The target is a DUF4177 domain-containing protein from Cystobacterineae.

Target sequence: MAPRRFEYRLVQSQEGRVTFVNGHWAGRVPIEEASRSTKPFESCLSVVDWLQTEGQQGWELVSATVEAAGGQNLTRLYLKRELG

Starting antibody Fv, numbered sequentially along its heavy (H:) and light (L:) chains: VH: EVQLVQSGAEVKKPGSSVKVSCKASGYTFSAYAISWVRQAPGQGLEWMGVIITFPNIINYAQKFQGRVTITADESTSTAYMELSSLRSEDTAVYYCARTPVSGDYADTYWGQGTLVTVSS VL: NFMLTQPHSVSESPGKTVTISCTRSSGSVELYGVQWYQQRPGSAPTTVIYENNKRPSGVPDRFSGSIDSSSNSASLTISGLKTEDEADYYCQSSDFLLWTAVFGGGTKLTVL

The predicted pose of the binder on its target:
């Protein structure tokens, strides 16, 4: 019996919003445009909405950690999805 | 064309500080990382730290924590690296580089390097 | 934190192919990605591969990059080796959750 196989995804959130997935900007507008906005995280989904959306694609939250870095709280989310 | 132009060479005494500038052009400064990397004579590349003005992250290699300060001035598109309490082993070429710490990559671009010599 | 391990030196004859390895000690190389830099003496580094296998404009297609998930390593391959390829080569990877970067120790390529 072959072992079950998984792929993993590393996610960063800031101010309750998903900002980076595997190091890629996750906002719905380009990072350059967001950086100039008065509401720069507005195009990023909330963590809950993001998890709901990705869960429909088979992604499961494995763990979450919180770190203080540079005067901000950064939340890391570790997700997995089974390979078919 | 992306360009990173650094300040000129410096000669410093032990115990002093040095501040190297890196003026960026050709891209949206606030949306990309600037890393600082040094190379002692005959040695490899050593990452010192990074600044990303959006989303406002500054981080340092543990070796330099407490001695290095990295800042940026968005109005002039200039990043700075200040290294304090200089010792002779800090003699190196110091590079700024626009590096892909976010994963949304164009090519990494390097400044020309700034030689800092620390001698008594 | 993690380390990147490269061979100290490699050598090969003009016209041949050389492969330089870069092993990441923790965290998947496939997930975090690898960049490769070329440095000639007295010069700033230049990028030859980014995001594992992409070439910047102006880099010859004889430079290629690959990864091997089973050994958690990346490779820079230079085919049709030329004397001008003699340089130091560095791999670099990051931890984008900690916003840190790490360089390998570098590999001196000699073209004989």
């Amino acid at each position: 019996m072959a072992p079950r196989r998984f792929e993993y995804r590393l996610v960063q959130s800031q101010e309750g919003r998903v900002t980076f997935v595997n190091g890629h900007w996750a906002g719905r507008v380009p990072i350059e445009e967001a950086s100039r906005s008065t509401k720069p995280f507005e195009s990023c989904l909330s963590v809950v909405d993001w998890l709901q959306t990705e869960g429909q694609q088979g992604w499961e939250l494995v763990s979450a950690t919180v770190e203080a870095a540079g005067g901000q709280n950064l939340t890391r989310l570790y997700l997995k999805r089974e390979l078919g | 064309e992306v360009q990173l132009v650094q300040s000129g060479a410096e000669v410093k005494k032990p115990g002093s500080s040095v501040k190297v500038s890196c003026k960026a052009s050709g891209y949206t400064f606030s949306a990309y990382a600037i890393s600082w990397v040094r190379q002692a004579p005959g040695q490899g590349l050593e990452w010192m730290g990074v600044i990303i003005t959006f989303p406002n992250i500054i981080n340092y290699a543990q070796k330099f924590q407490g001695r290095v300060t990295i800042t940026a001035d968005e109005s002039t598109s200039t990043a700075y690296m200040e290294l304090s309490s200089l010792r002779s082993e800090d003699t190196a070429v110091y590079y700024c580089a626009r590096t892909p710490v976010s994963g949304d990559y164009a090519d990494t671009y390097w400044g020309q390097g700034t030689l800092v010599t620390v001698s008594s | 934190n993690f380390m990147l391990t490269q061979p100290h030196s490699v050598s090969e004859s003009p016209g041949k192919t050389v492969t330089i390895s870069c092993t990441r000690s923790s965290g998947s190389v496939e997930l975090y990605g690898v960049q490769w830099y070329q440095q000639r003496p007295g010069s700033a580094p230049t990028t030859v591969i980014y995001e594992n296998n992409k070439r910047p404009s102006g880099v010859p297609d004889r430079f290629s990059g690959s990864i091997d998930s089973s050994s958690n390593s990346a490779s820079l391959t230079i085919s049709g080796l030329k004397t001008e390829d003699e340089a130091d080569y560095y791999c670099q990877s990051s931890d984008f959750l900690l916003w840190t970067a790490v360089f390998g120790g570098g590999t001196k390529l000699t073209v004989l």

All structures and outcomes here came from comparing computationally predicted complexes, and none was measured.

## Step 1: H:G103P

Honestly, the H:G103P mutant looked like a wash in the prediction. In CDR-H3, the backbone of H:Gly103 had hydrogen-bonded to target His24, whereas proline rested against target Gly23 and His24 without that bond. The exchange was apparently even, and the starting Fv remained the working design.

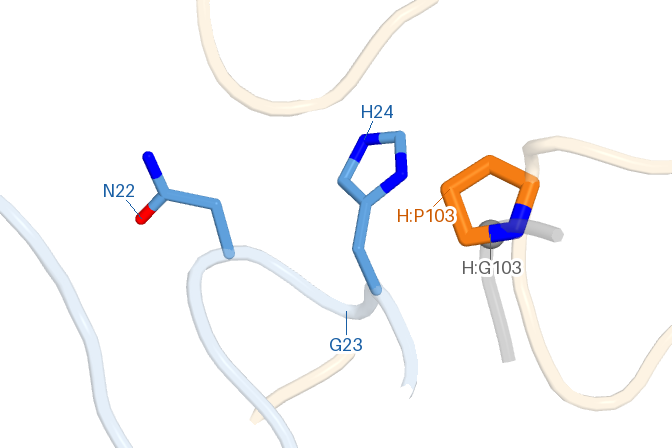
H:G103P beside target Asn22, Gly23 and His24, with the old residue gray, the new one orange and the target's residues blue. Each close-up shows one of several predicted models, with close polar atoms joined by dashes; the text goes by what most predictions agree on, which may be fewer bonds.

## Step 2: H:A31Y and H:G103K

Under H:A31Y and H:G103K, the modelled interface became neither stronger nor weaker. In CDR-H1, tyrosine kept alanine's contact with target Glu32 but traded Ile31 for Ser35. The lysine hydrogen-bonded to the target backbone at Asn22 and Gly23. Elsewhere, target Glu32 switched its hydrogen bond from H:Tyr32 to H:Tyr105. The pair was not kept.

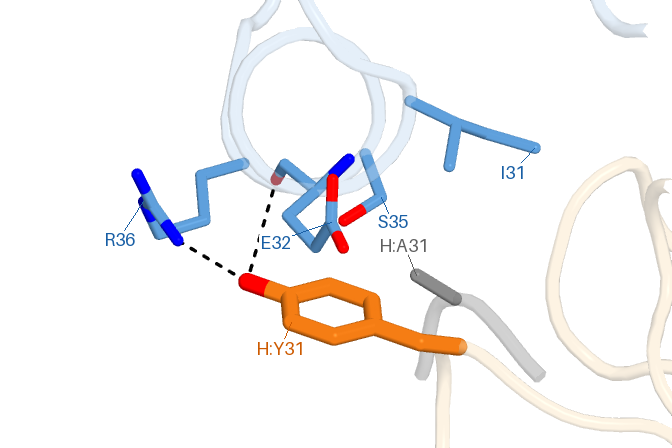
H:A31Y with target Ile31, Glu32, Ser35 and Arg36.

## Step 3: H:F54I

With H:F54I applied, predicted binding was reduced. H:Phe54 of CDR-H2 had nestled among target Trp25, Ile31, Ala34, Ser35, Pro40 and Phe41. The variant could not be placed reliably, so I can only infer that a shorter, beta-branched side chain suited this largely hydrophobic patch poorly. Phenylalanine stayed.

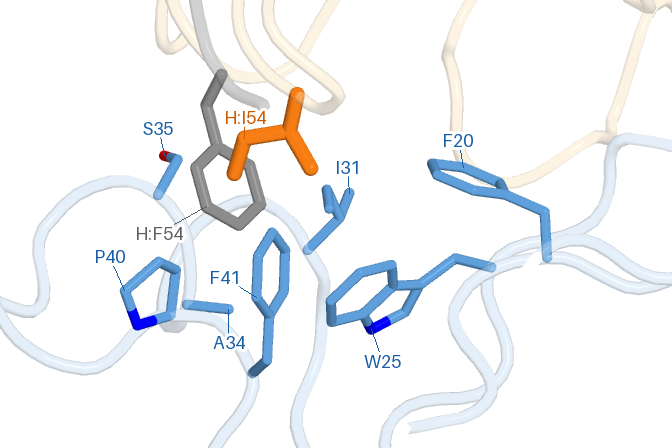
H:F54I among target Trp25, Ile31, Pro40 and Phe41.

## Step 4: H:Y105Q

The H:Y105Q variant was predicted to bind the target better. This CDR-H3 tyrosine had made no consistent contact, and glutamine only grazed target Ile31 and Glu32. Nearby, however, H:Ser102 settled against target Trp25 and hydrogen-bonded to its backbone, while H:Ala31 let go of target Ile31. The benefit may have been indirect, with a slimmer residue letting the loop sit better. This became the working design.

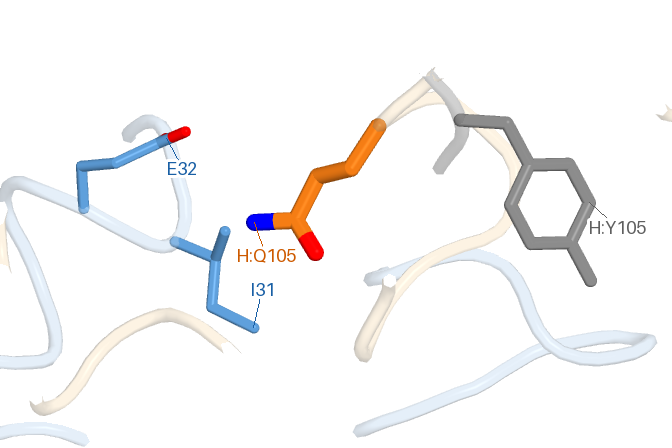
H:Y105Q near target Ile31 and Glu32.

## Step 5: H:F54M

In the modelled complex, H:F54M was an affinity-neutral change. Methionine reached all of phenylalanine's target partners except Ala34, though H:Phe54's replacement also cost L:Trp99 its hydrogen bond to target Gln12. A flexible, unbranched hydrophobe apparently could stand in for the ring where isoleucine could not. The working design kept phenylalanine.

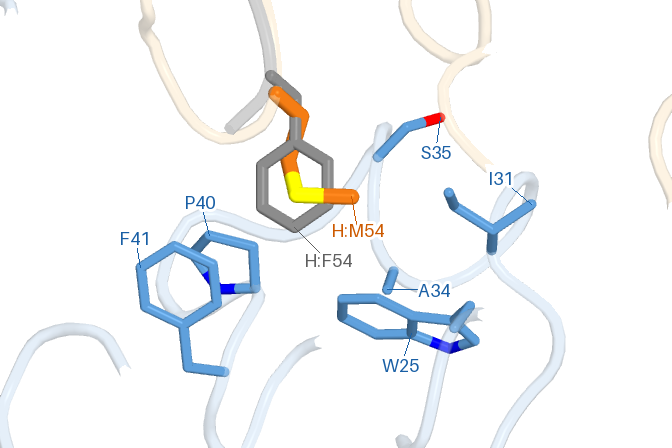
H:F54M with target Trp25, Ile31, Ser35, Pro40 and Phe41.

## Step 6: H:S102Y

Applied to this binder, H:S102Y was predicted to be detrimental to binding. Serine had lain against target Trp25 and bonded to its backbone. Tyrosine gave that up for target Phe20 and Gly23, and L:Trp99 lost its own contact with Phe20. The ring was probably too large to put its hydroxyl where serine's had been, and serine stayed.

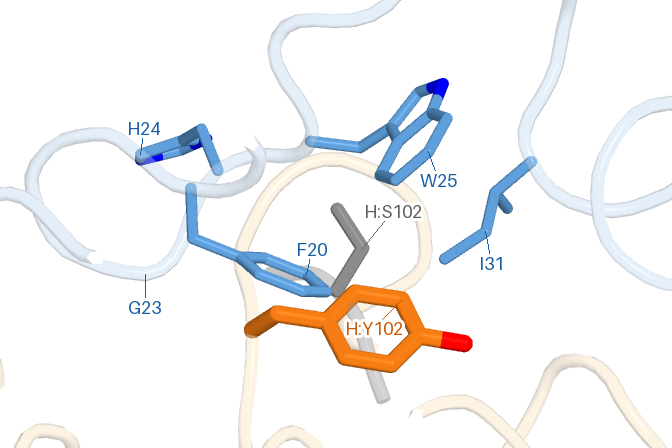
H:S102Y beside target Phe20, Gly23 and Trp25.

## Step 7: H:A31S and H:G103P

The H:A31S and H:G103P double mutant honestly looked no different in predicted binding. Serine touched target Glu32 as alanine had, while proline exchanged glycine's main-chain hydrogen bond to target Gly23 for contact with His24. H:Gln105 took over from H:Tyr32 in bonding to target Glu32. Neither substitution was carried forward.

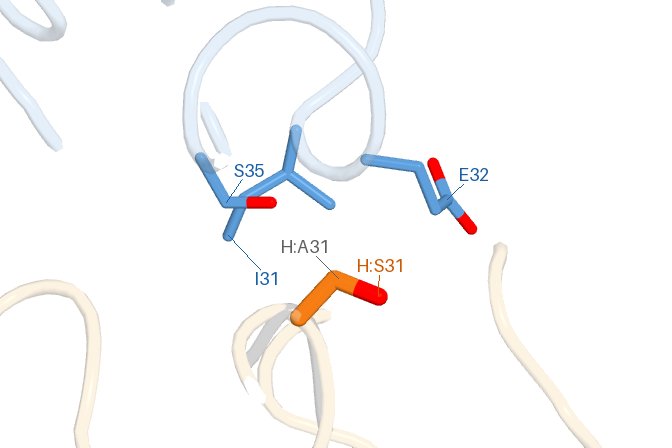
H:A31S with target Ile31, Glu32 and Ser35.

## Step 8: H:V101D

Under H:V101D, the computed interface became weaker. In CDR-H3, valine had covered target Phe20 and Ile31, but aspartate merely brushed Gly23. H:Ser102 and H:Gly103 lost their hydrogen bonds to the target backbone, and H:Asp104 ended up near the similarly charged target Glu32. A carboxylate on this greasy surface likely unseated the loop. Valine was retained.

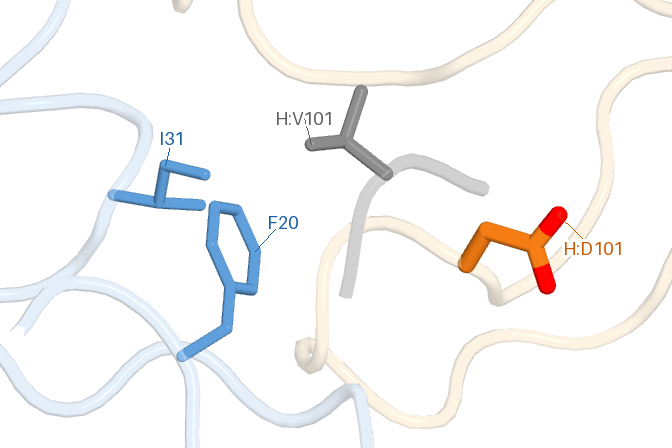
H:V101D near target Phe20 and Ile31.

## Step 9: H:I58V and H:N59S

With H:I58V and H:N59S applied, binding was predicted to be maintained. In CDR-H2, isoleucine had skimmed target Ala69 and Gly70, and valine sat against Gly70. Neither asparagine nor serine at H:59 engaged the target consistently. Little seemed to depend on these side chains, and the pair was dropped.

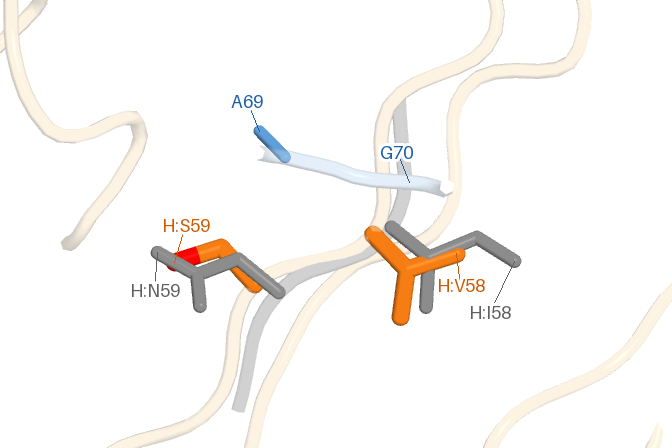
H:I58V and H:N59S by target Ala69 and Gly70.

## Step 10: H:I58Q and H:N59M

The variant carrying H:I58Q and H:N59M was expected to bind about as well as the working design. Glutamine only brushed target Gly70, while methionine made a new contact with target Ala69. Loss of the hydrogen bond from L:Trp99 to target Gln12 may have offset that gain. Both were set aside.

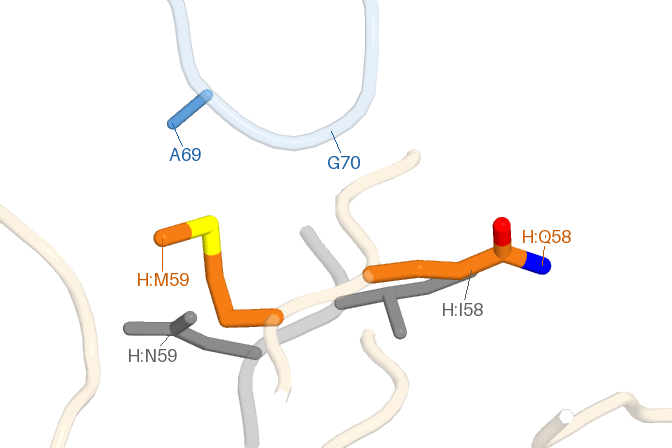
H:I58Q and H:N59M by target Ala69 and Gly70.

## Step 11: H:I52V and H:P55L

For the modelled complex, H:I52V with H:P55L was a strongly affinity-enhancing change. Neither residue at H:52 made lasting contact. Leucine kept proline's backbone hydrogen bond to target Gln14 and its contacts with Phe20 and Phe41. Around it, H:Ile57 reached target Leu74 and H:Ser30 bonded to the backbone of target Ser35, although H:Phe54 withdrew from target Pro40 and Phe41.

Leucine may have fitted the aromatic rings better or relieved proline's constraint on CDR-H2, but this step alone could not divide the credit. Both substitutions entered the working design.

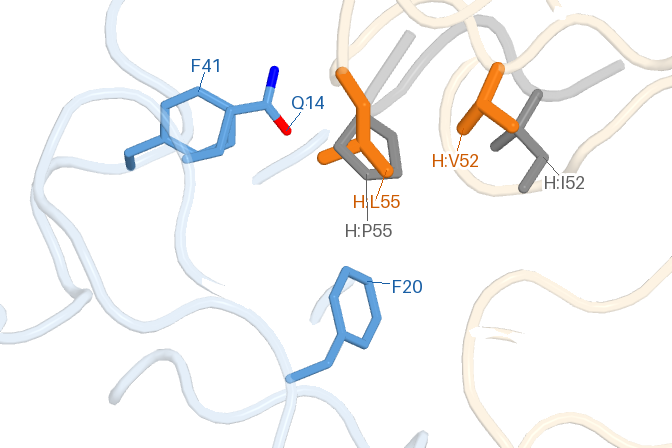
H:P55L and H:I52V with target Gln14, Phe20 and Phe41.

## Step 12: H:L55M

Applied to the new working design, H:L55M was predicted to be neutral for binding. Methionine preserved the backbone bond to target Gln14 and the contacts with Phe20 and Phe41, suggesting that a similarly sized hydrophobe would serve. Leucine stayed.

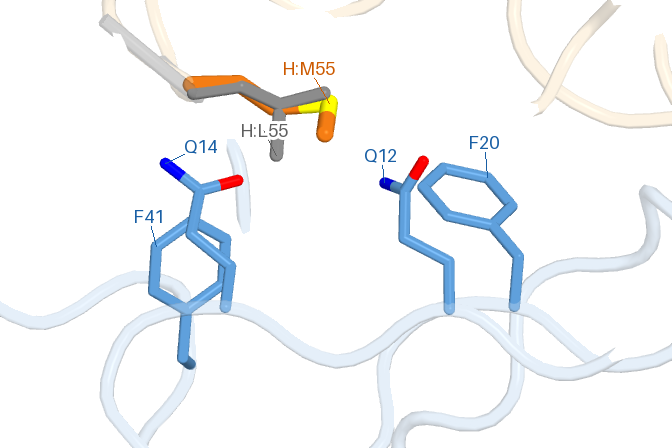
H:L55M with target Gln14, Phe20 and Phe41.

## Step 13: H:A31R and H:G103Y

Frankly, the H:A31R and H:G103Y mutant looked like a wash in predicted affinity. Arginine added a salt bridge to target Glu32 and reached Ile31 and Ser35. Tyrosine kept glycine's main-chain bond while lying against target Gly23 and His24. However, H:Ser30 lost a hydrogen bond to target Ser35, and surface salt bridges often scarcely repay their desolvation. Neither substitution was kept.

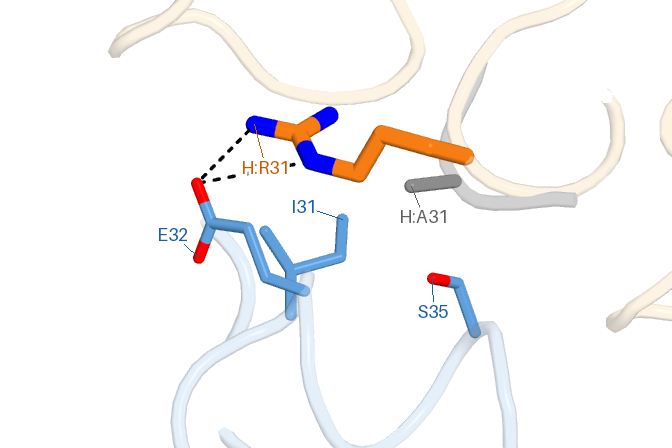
H:A31R beside target Ile31, Glu32 and Ser35.

## Step 14: H:F54M

Under H:F54M, now next to H:Leu55, the predicted interface became neither stronger nor weaker. Methionine retained target Trp25, Ile31 and Ser35 and added Ala34 and Pro40, while H:Thr28 and H:Ser30 lost some packing. As in step 5, an aromatic ring seemed dispensable, but phenylalanine stayed.

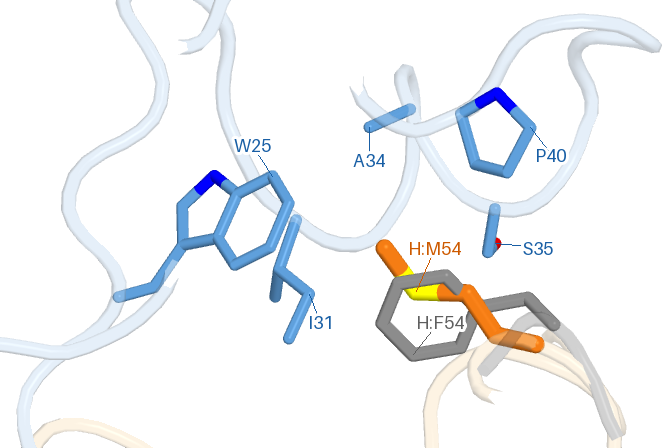
H:F54M among target Trp25, Ile31, Ala34, Ser35 and Pro40.

## Step 15: H:L55P

With H:L55P applied, computed binding was greatly reduced. Proline kept the backbone bond to target Gln14 and contact with Phe20 but lost Phe41. H:Phe54 returned to target Pro40 and Phe41, and H:Ser30 released the backbone of target Ser35. Because H:Val52 was still present, this pointed to leucine as the main source of the gain in step 11. Leucine was retained.

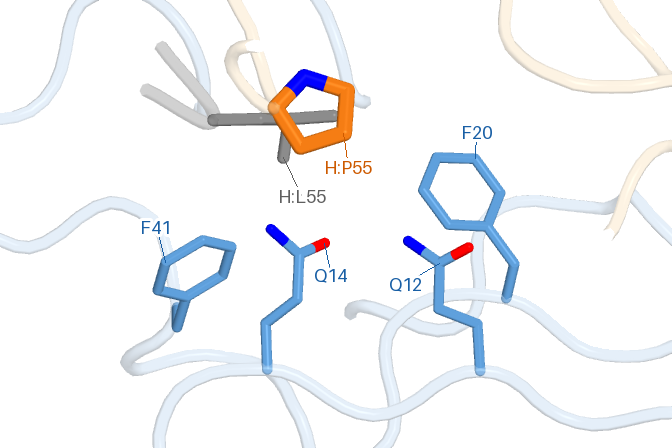
H:L55P with target Gln12, Gln14, Phe20 and Phe41.

## Step 16: H:L55P and H:A106S

The variant with H:L55P and H:A106S was predicted to bind far worse. Proline again lost target Phe41, and its backbone bond moved from target Gln14 to Gln72. In CDR-H3, neither alanine nor serine at H:106 held a contact. Given step 15, proline was the likely cause, and the pair was discarded.

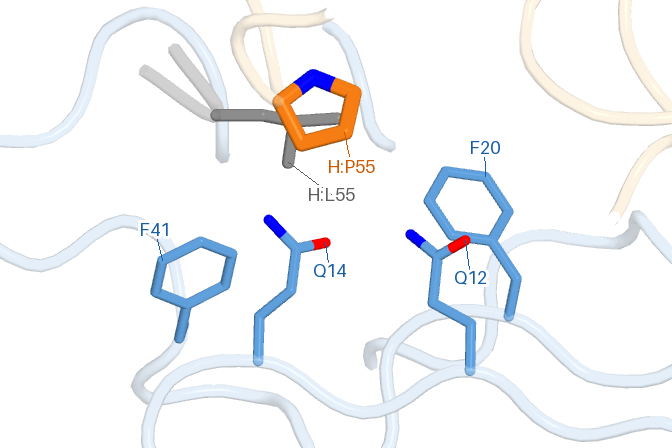
H:L55P near target Gln12, Gln14, Phe20 and Phe41.

## What the target wants

The best design carried H:I52V, H:P55L and H:Y105Q. Its interface was modelled confidently, and it was predicted to bind far better than the starting Fv.

Final sequence: VH: EVQLVQSGAEVKKPGSSVKVSCKASGYTFSAYAISWVRQAPGQGLEWMGVIVTFLNIINYAQKFQGRVTITADESTSTAYMELSSLRSEDTAVYYCARTPVSGDQADTYWGQGTLVTVSS VL: NFMLTQPHSVSESPGKTVTISCTRSSGSVELYGVQWYQQRPGSAPTTVIYENNKRPSGVPDRFSGSIDSSSNSASLTISGLKTEDEADYYCQSSDFLLWTAVFGGGTKLTVL

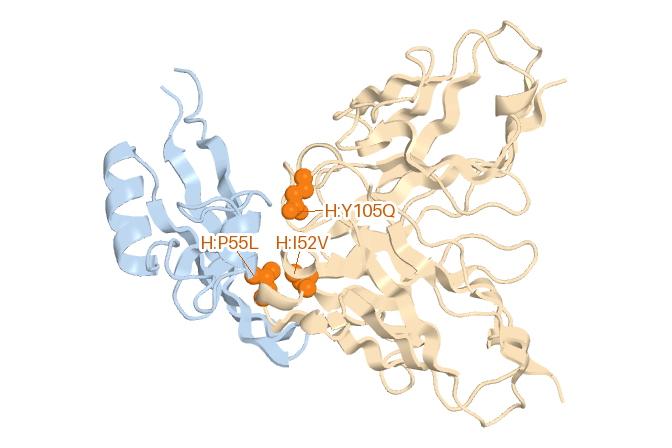
The final complex, with the target pale blue, the binder pale orange and the changed side chains as orange spheres.

The predictions favored hydrophobic cover over target Phe20, Trp25, Ile31 and Phe41: leucine or methionine at H:55, phenylalanine or methionine at H:54, and valine at H:101. They also preferred a small hydrogen-bonding serine at H:102, against target Trp25, and glutamine over tyrosine at H:105. L:Leu31, L:Tyr32, L:Phe96 and L:Leu97 gathered around target Leu10, and L:Trp99 met target Gln12 and Phe20, but light-chain alternatives went untested.

Positions H:31, H:58, H:59 and H:103 tolerated varied side chains, mostly tried in pairs, with no predicted reward for extra contacts. The predictions argued against proline at H:55 above all, and also against beta-branched isoleucine at H:54, charged aspartate at H:101 and bulky tyrosine at H:102.